# Swaps in a minibinder against a fungal-type protein kinase domain-containing protein

The target was a fungal-type protein kinase domain-containing protein from Opisthokonta, possibly a single domain of it. Its site was a largely helical, hydrophobic surface formed by segments near the two ends of the chain.

Target: MDEKYVLDWLIKVINQLSQFAEDHDLTRTPARRRLAQPAQPIAGSIAKRKLDVGFVDNPDSTPDKKYKWSEILVPGKLKNDRKYDIPSGARLDLARYAREVFSAQDDRRFVLGFTLCGPILRVWEFDRCGGIASDGININKDGLRFISVMLGFLFMDRS

Starting 84-residue binder: DDLLALFYAVFLALQKLLKKKKKKKGKETITGVAVAKNKKTGKELAAKITVDKNGNLTVKFFADPKEIKKLKKKYPDYIKATVQ

A model of the two together, with the target as the first chain:
């Protein structure tokens, strides 16, 4: 399965699943989280950083509005080929996103993030001192782990 | 658990549909159905996935047992996932 095509479907499917879960009381918490591909740089910072994709807690009634760093729960970085699953690019950008989240959310102890380089998914955990990455998950070979990670981000405890 | 089984069943059904579309390559819209069943309660959730000839995806979710029964009859090759 083409990983770029899978991500496009992932966004559609996971967001509809989230709404379905809320509509049928399948979760204890109202589903105000969505997976988004922001078209504009994220607000609430001088840096004007563009976020490729992320899970957002969006209480806003207008879904086409600009997102703010205070709304970003799990930032994500995308690359179109597995060869970019290296320290110098996607990891650095993700770390910068995590710093923006920390600056806008002073009660966060850590920030989870992800990179998707071709078919390779990695989960990152950042604290204010640094970051740790998971092993890579090939989403075409271990689809259950992929889906479990994505669903976890969608419903993980915010507070 | 119910949502995980449903989401994974959707993912598997989508993989199957994409293989079908690639092999057949001619027909327009192809449809798959995923059903997740909770073994403990017997409750079912379902999804209908449609991929048109341009590759555009639509998905619809179902919780009503009557609607799910109709889907199973119309699409007997549906993907089943079970949750405990």
């Amino acid at each position: 399965m083409d990983e770029k095509y899978v991500l496009d479907w992932l966004i559609k499917v996971i967001n509809q699943l989230s709404q379905f879960a809320e509509d049928h009381d399948l979760t204890r918490t109202p589903a105000r989280r969505r997976l988004a591909q922001p078209a504009q740089p994220i607000a609430g910072s001088i840096a004007k950083r563009k976020l490729d994709v992320g899970f957002v807690d969006n209480p806003d009634s207008t879904p086409d509005k600009k997102y703010k760093w205070s709304e970003i729960l799990v930032p994500g970085k995308l690359k179109n080929d597995r060869k970019y699953d290296i320290p110098s690019g996607a990891r650095l950008d993700l770390a910068r996103y995590a710093r923006e989240v920390f600056s806008a959310q002073d009660d966060r102890r850590f920030v989870l993030g992800f990179t998707l380089c071709g078919p390779i998914l990695r989960v990152w955990e950042f604290d204010r001192c640094g970051g740790i990455a998971s092993d890579g998950i090939n989403i075409n070979k271990d689809g259950l782990r992929f889906i479990s990670v994505m669903l976890g981000f969608l419903f993980m405890d915010r507070s | 658990d119910d949502l995980l089984a449903l989401f994974y069943a959707v993912f598997l059904a989508l993989q199957k549909l994409l293989k079908k579309k690639k092999k057949k390559k001619g027909k327009e819209t192809i449809t798959g159905v995923a059903v997740a069943k909770n073994k403990k309660t017997g409750k079912e959730l379902a999804a209908k996935i449609t991929v048109d000839k341009n590759g555009n995806l639509t998905v619809k979710f179902f919780a009503d047992p009557k609607e799910i029964k109709k889907l199973k009859k119309k699409y007997p090759d549906y993907i089943k996932a079970t949750v405990q």

The binder met the site with its first helix and two strands. Every structure and outcome here came from computational prediction of the interface, not from measurement. All swaps refer to binder residues.

## 1. Y8Q/L18D/A63P

Binder Y8 contacted target G143 and L144, binder L18 met target M1 and Y5, and binder A63 met target F20 and H24. The variant's predicted affinity sank far below that of the starting design. No reliable complex emerged; polar replacements at two greasy contacts may have contributed, as may the rigid proline.

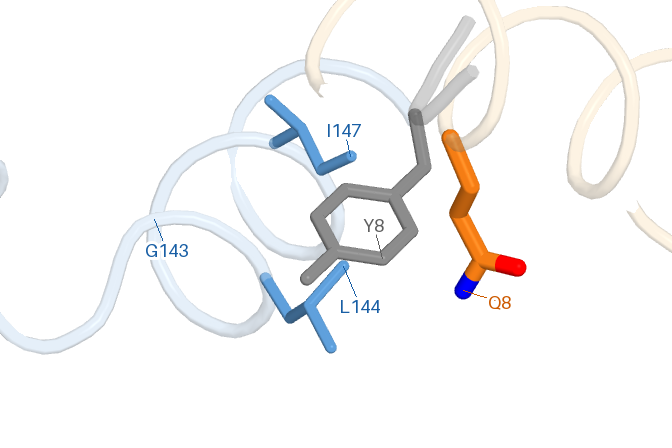
Y8Q beside target G143, L144 and I147, with the old side chain gray, the new one orange and target residues blue. In every panel, a dashed line is a polar contact in that particular model; a bond that most other predictions lack is treated as absent in the text.

## 2. F7L/A63W

Binder F7 lay among target L10, V13, I14, L17, I147 and L151, and binder A63 against target F20 and H24. Carrying these swaps, the binder formed a much weaker modelled interaction than the running best. Binder W63 added a hydrogen bond to target H24, but L7 lost target L10, V13 and I14, suggesting an underfilled pocket in this variant.

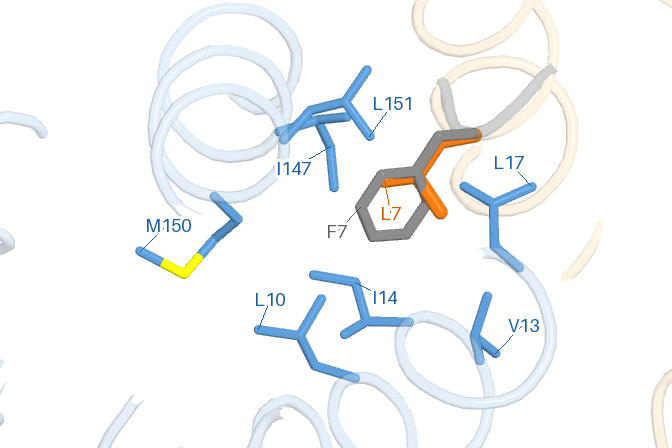
F7L among target L10, V13, I14, L17, I147 and L151.

## 3. Q15D/V59S

Binder Q15 touched target M1, while binder V59 met target V13 and Q16. Predicted affinity fell sharply. The binder shifted, its D15 only grazed target L144, and its S59 hydrogen-bonded to target Q16 but left V13. Losing nonpolar cover there may have loosened the strand.

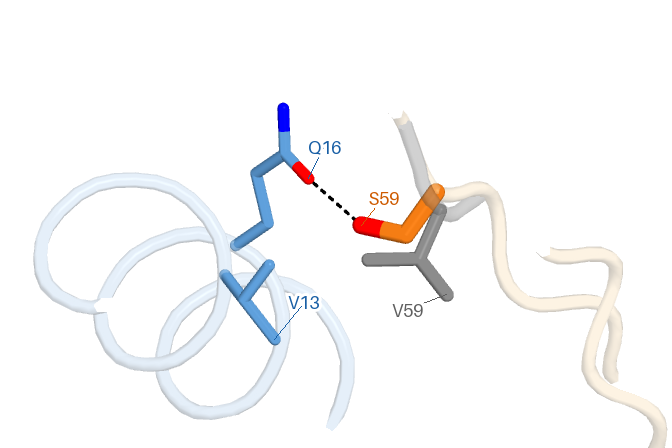
V59S near target V13 and Q16, with the old binder superimposed on the new pose.

## 4. F7L/K43E/L57R

Binder F7 filled the central pocket, and binder K43 grazed target L26. Binder L57 met target W9 and K12, with a backbone hydrogen bond to the latter. The swaps appeared highly detrimental to predicted binding. In a shifted pose, binder E43 met target L144, R57 bonded to the backbone of target D25, and L7 reached less of the pocket. Arginine may have suited the neighborhood of target K12 poorly.

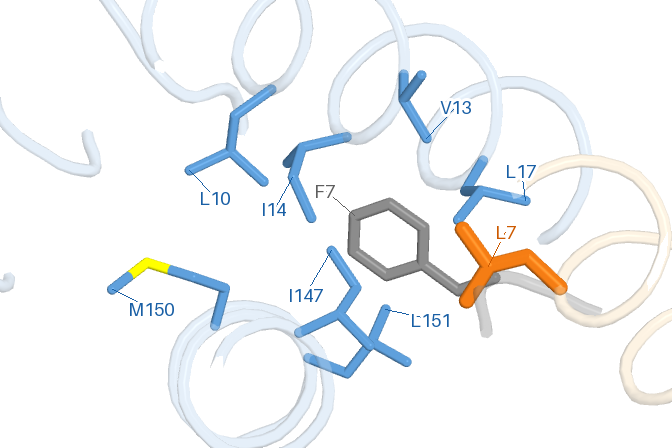
F7L with target L10, V13, I14, L17, I147 and L151.

## 5. L4F/F7L

Binder L4 rested on target S148 and L151, beside the pocket holding binder F7. The variant's affinity probably dropped below the running best. Binder F4 added target L144 and I147, but L7 again missed target L10, V13 and I14. The gain at the rim apparently did not offset that loss.

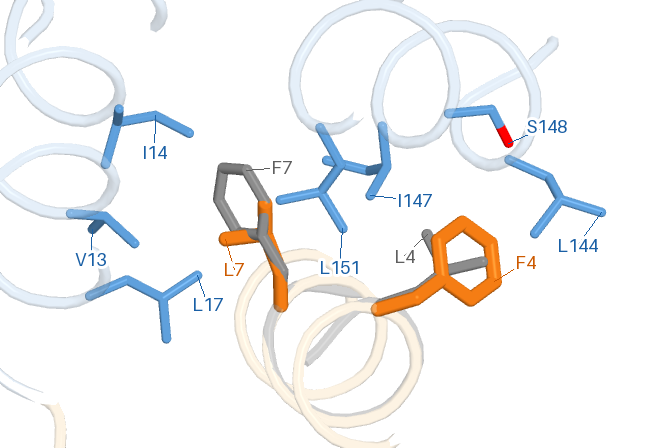
L4F and F7L near target V13, I14, L17, L144, I147 and L151.

## 6. V10I/I49L

Binder V10 grazed target V13, and binder I49 had no steady target contact. With these swaps, the predicted interaction was stronger, and the variant became the running best. Binder I10 settled against target V13, L49 brushed it, and F11 gained target V6 and L10, although Q15 and L18 left target M1. Slightly more hydrocarbon near target V13 plausibly tightened the fit.

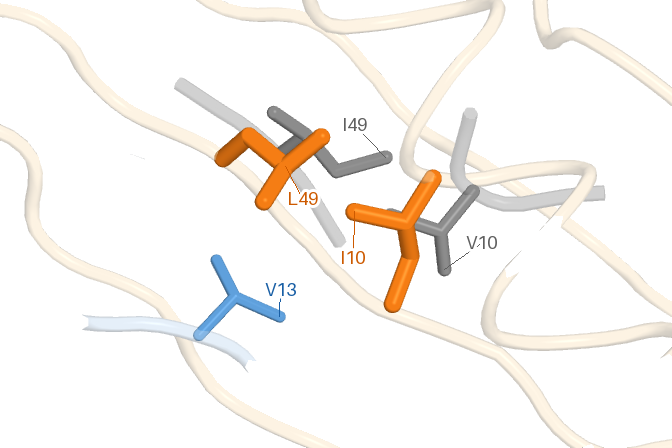
V10I and I49L beside target V13.

## 7. L3R/V51M

Binder L3 contacted target L17, A21, L26 and F155, and binder V51 touched target W9. The pair greatly weakened predicted affinity. The binder could not be placed reliably, perhaps because arginine brought charge into a nonpolar hollow.

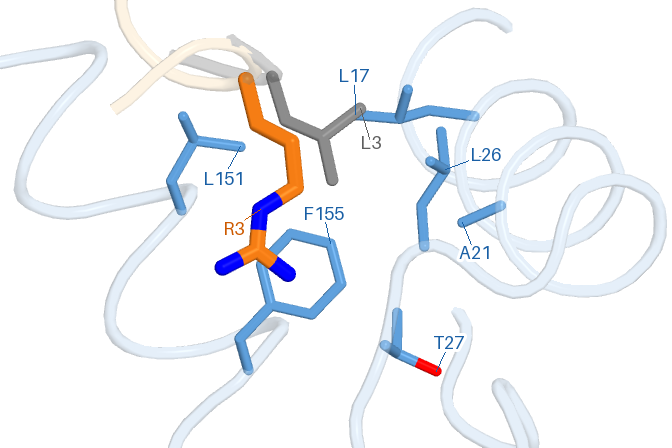
L3R among target L17, A21, L26 and F155.

## 8. F7K/L17A/L45Q

Binder F7 occupied the central pocket, binder L17 brushed target W9, and binder L45 met target F20. These swaps appeared very harmful to modelled binding. No dependable arrangement was found. Burying lysine among aliphatic side chains was a likely cost, though the other swaps also removed hydrophobic surface.

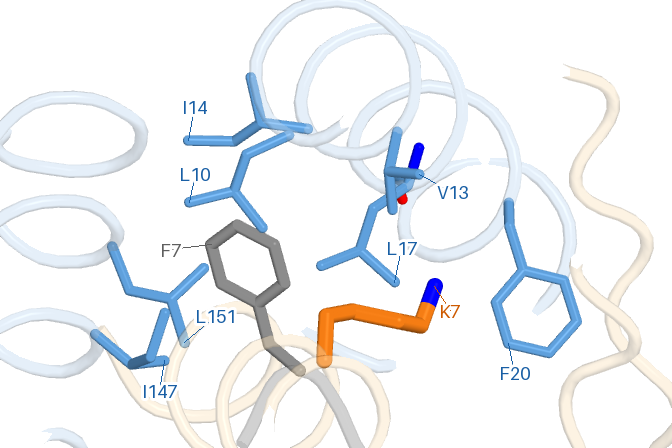
F7K among target L10, I14, L17, I147 and L151, with the variant superimposed on the earlier pose.

## 9. L14E/A63Q

Binder L14 lay against target W9 and L10, and binder A63 against target F20. Predicted affinity sank far below the running best. Binder E14 hydrogen-bonded to target Y5 and kept W9 but lost L10, while binder Q63 traded target F20 for H24. The new polar bond apparently could not replace the nonpolar contacts.

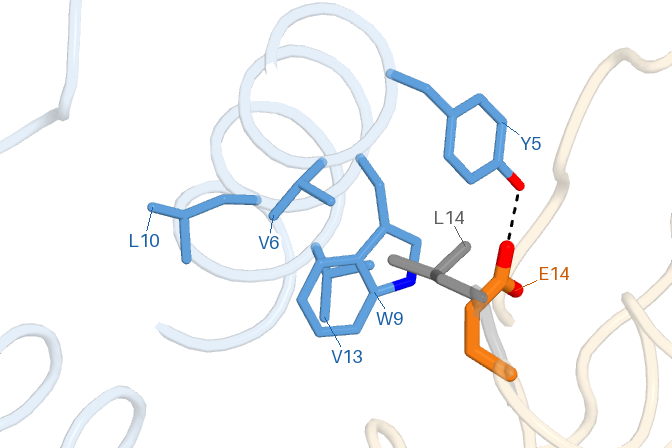
L14E near target Y5, W9 and L10.

## 10. F11Y/L49M/F61K

Binder F11 contacted target V6, L10, G143, F146 and I147. Binder L49 brushed target V13, and binder F61 covered target Q16, L17 and F20. Carrying the swaps, the binder formed a weaker predicted interaction than the running best. Binder Y11 bonded to the backbone of target I139 but lost L10, binder M49 met target V13, and binder K61 lost target Q16. Binder F7 also left target L10 and I147, so core packing may have suffered.

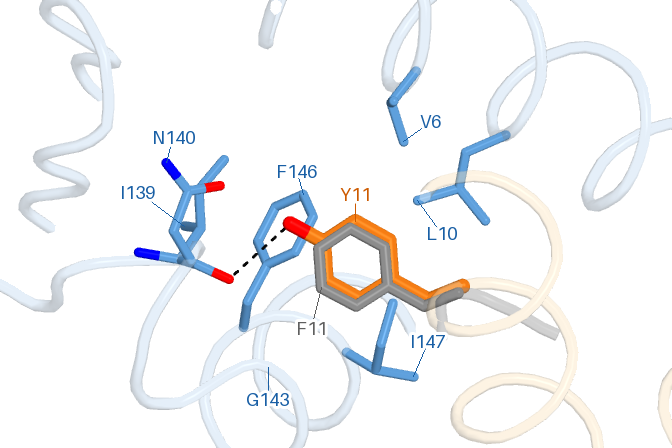
F11Y among target V6, L10, I139, F146 and I147.

## 11. F7L/L18K/K21R

Binder F7 sat in the central pocket, binder L18 met target D2, Y5, V6 and W9, and binder K21 touched target W9. The set improved predicted affinity and became the running best. Binder K18 formed a salt bridge with target D2 while retaining V6 and W9, and binder R21 stayed on target W9. Unlike in earlier variants, binder L7 kept target L10 and I14. The charge pair and the background containing binder I10 may have helped, but no swap was isolated.

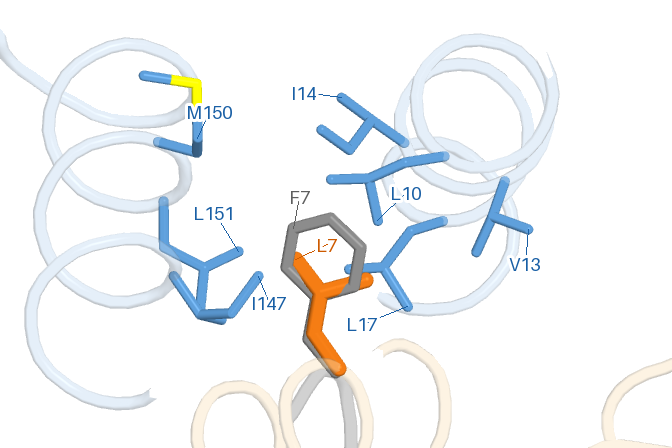
F7L surrounded by target L10, V13, I14, L17, I147 and L151.

## 12. L6I/L14Y/L45K

Binder L6 touched target F20, binder L14 met target W9 and L10, and binder L45 met target F20 and L26. The combination appeared strongly detrimental to computed binding. Binder K45 kept its partners, but I6 left target F20, Y14 lost target L10, and L7 lost target L10 and I14. The changed shapes may have unseated the helix.

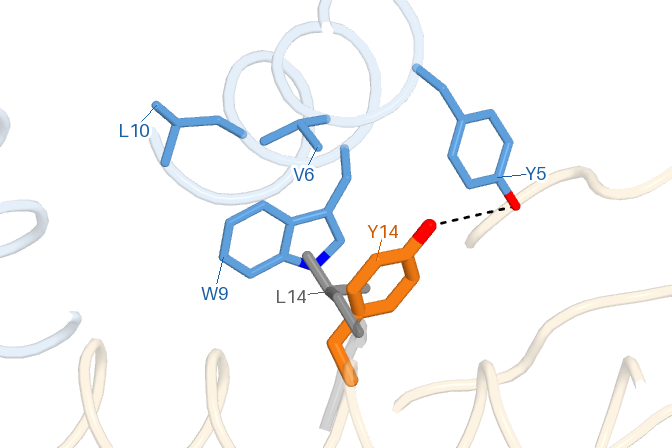
L14Y beside target Y5, V6, W9 and L10.

## 13. L14V/K22I

Binder L14 contacted target W9 and L10, while binder K22 grazed target D2. The variant's affinity probably fell below the running best. Binder I22 made no steady contact, and V14 met target Y5 and W9. Like glutamate and tyrosine, valine missed target L10, suggesting that leucine's shape suited this position.

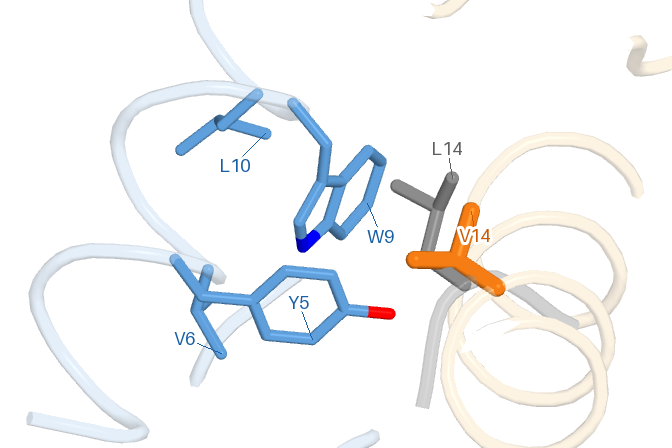
L14V near target Y5, V6, W9 and L10.

## 14. L17V/L49S

Binder L17 and L49 only brushed target W9 and V13, respectively. With both replaced, the modelled interaction was much weaker than that of the running best, and no trustworthy complex formed. Such light contacts did not explain the loss; these leucines may have supported the binder's own fold.

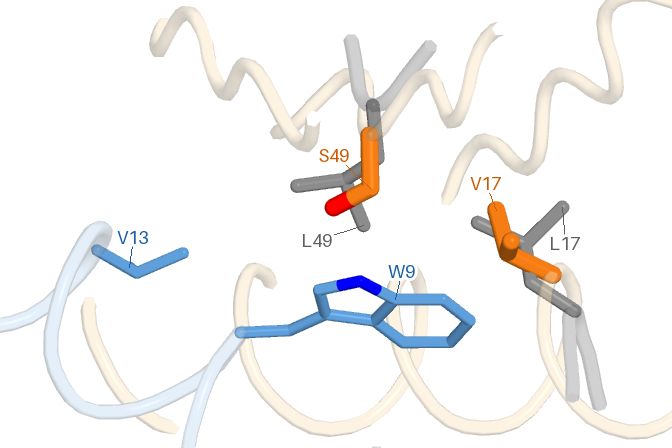
L17V and L49S near target W9 and V13, with the variant superimposed on the earlier pose.

## 15. R21L/L45F/G55F

Binder R21 touched target W9, binder L45 met target F20 and L26, and binder G55 made a backbone hydrogen bond to target W9. The swaps left predicted affinity about level and were not carried forward. Those contacts all persisted, and binder F55 added target Y5. These edge positions seemed to tolerate hydrophobic replacements without clear benefit.

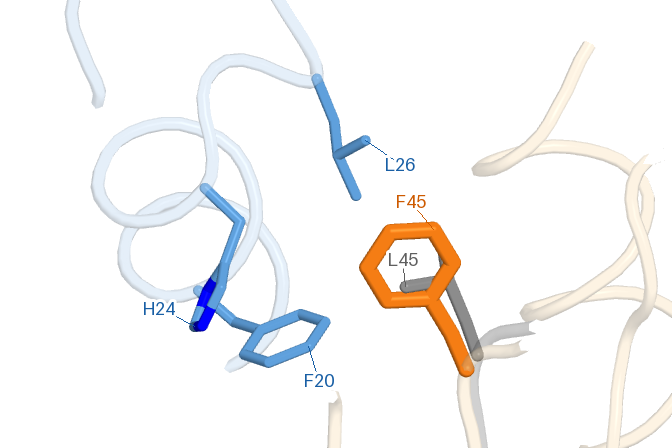
L45F beside target F20, H24 and L26.

## 16. Y8H/F61V

Binder Y8 covered target G143, L144 and I147, and binder F61 spanned target V13, Q16, L17 and F20. The pair appeared highly unfavorable for predicted binding. Binder H8 retained only target L144, and V61 only target F20. Both smaller side chains probably left hydrophobic surface uncovered.

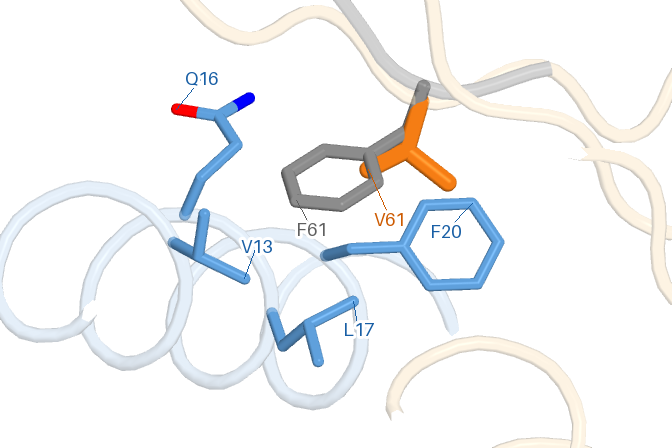
F61V with target V13, Q16, L17 and F20.

## 17. L17E/F61V

Binder L17 grazed target W9, and binder F61 lay across the target helix from V13 to F20. Predicted affinity dropped far below the running best. No reliable placement emerged, consistent with lost aromatic coverage, although glutamate may also have disturbed the binder's fold.

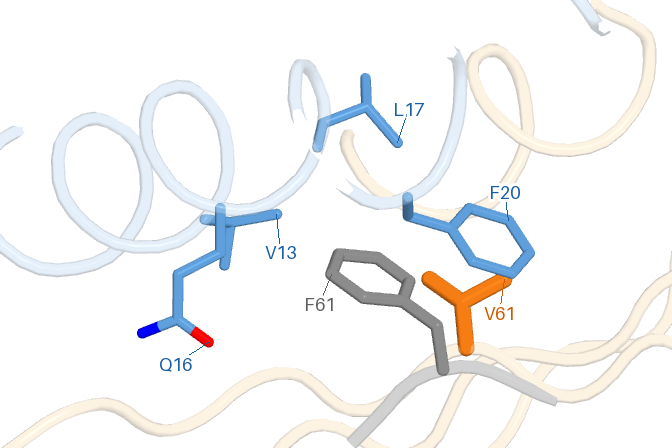
F61V near target V13, Q16, L17 and F20, with the variant superimposed on the earlier pose.

## 18. L3R/Y8F/V59L

Binder L3 met target A21, L26 and F155, binder Y8 met target G143, L144 and I147, and binder V59 met target V13 and Q16. Carrying these swaps, the binder formed a much weaker predicted interaction than the running best. Its position was again uncertain, as in the other L3R variant, which made buried charge a likelier cause than the two conservative swaps.

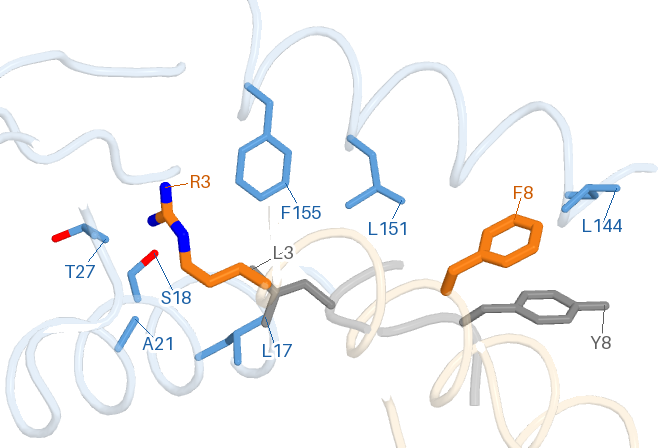
L3R and Y8F near target L17, A21, L144, L151 and F155.

## The best design and what the target wants

Variant 11 was the best overall, carrying F7L/V10I/L18K/K21R/I49L. It had a confidently modelled interface and was predicted to bind better than the start.

Final sequence: DDLLALLYAIFLALQKLKKKRKKKKGKETITGVAVAKNKKTGKELAAKLTVDKNGNLTVKFFADPKEIKKLKKKYPDYIKATVQ

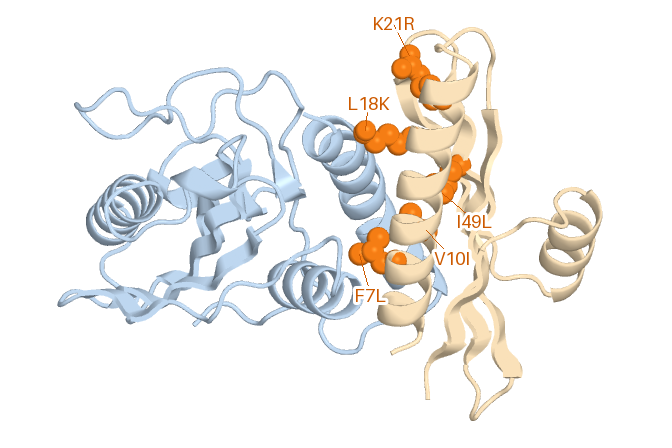
The final complex, with the target pale blue, the binder pale orange and side chains that differ from the start as orange spheres.

The predictions favored a continuous hydrophobic face on the binder's first helix. This meant leucine at binder position 3 against target A21, L26 and F155, leucine or phenylalanine at 7 in the central pocket, and isoleucine at 10 against target V13. Leucine at 7 was favored only in a combination where it still reached target L10 and I14. Binder Y8 and F11 covered the surface around target G143 and I147, and binder L14 bridged target W9 and L10.

On the strands, the models favored a large aromatic at binder position 61 over target L17 and F20, with nonpolar side chains at 57 and 59. Charge fitted at the rim, where binder K18 paired with target D2.

The predictions disfavored charge at binder positions 3, 7 and 14, smaller side chains at 8 and 61, and trading nonpolar contact for a lone hydrogen bond. They also argued for keeping binder L17 and L49 despite their light contacts. Because swaps always came in groups, each of these preferences remained an inference.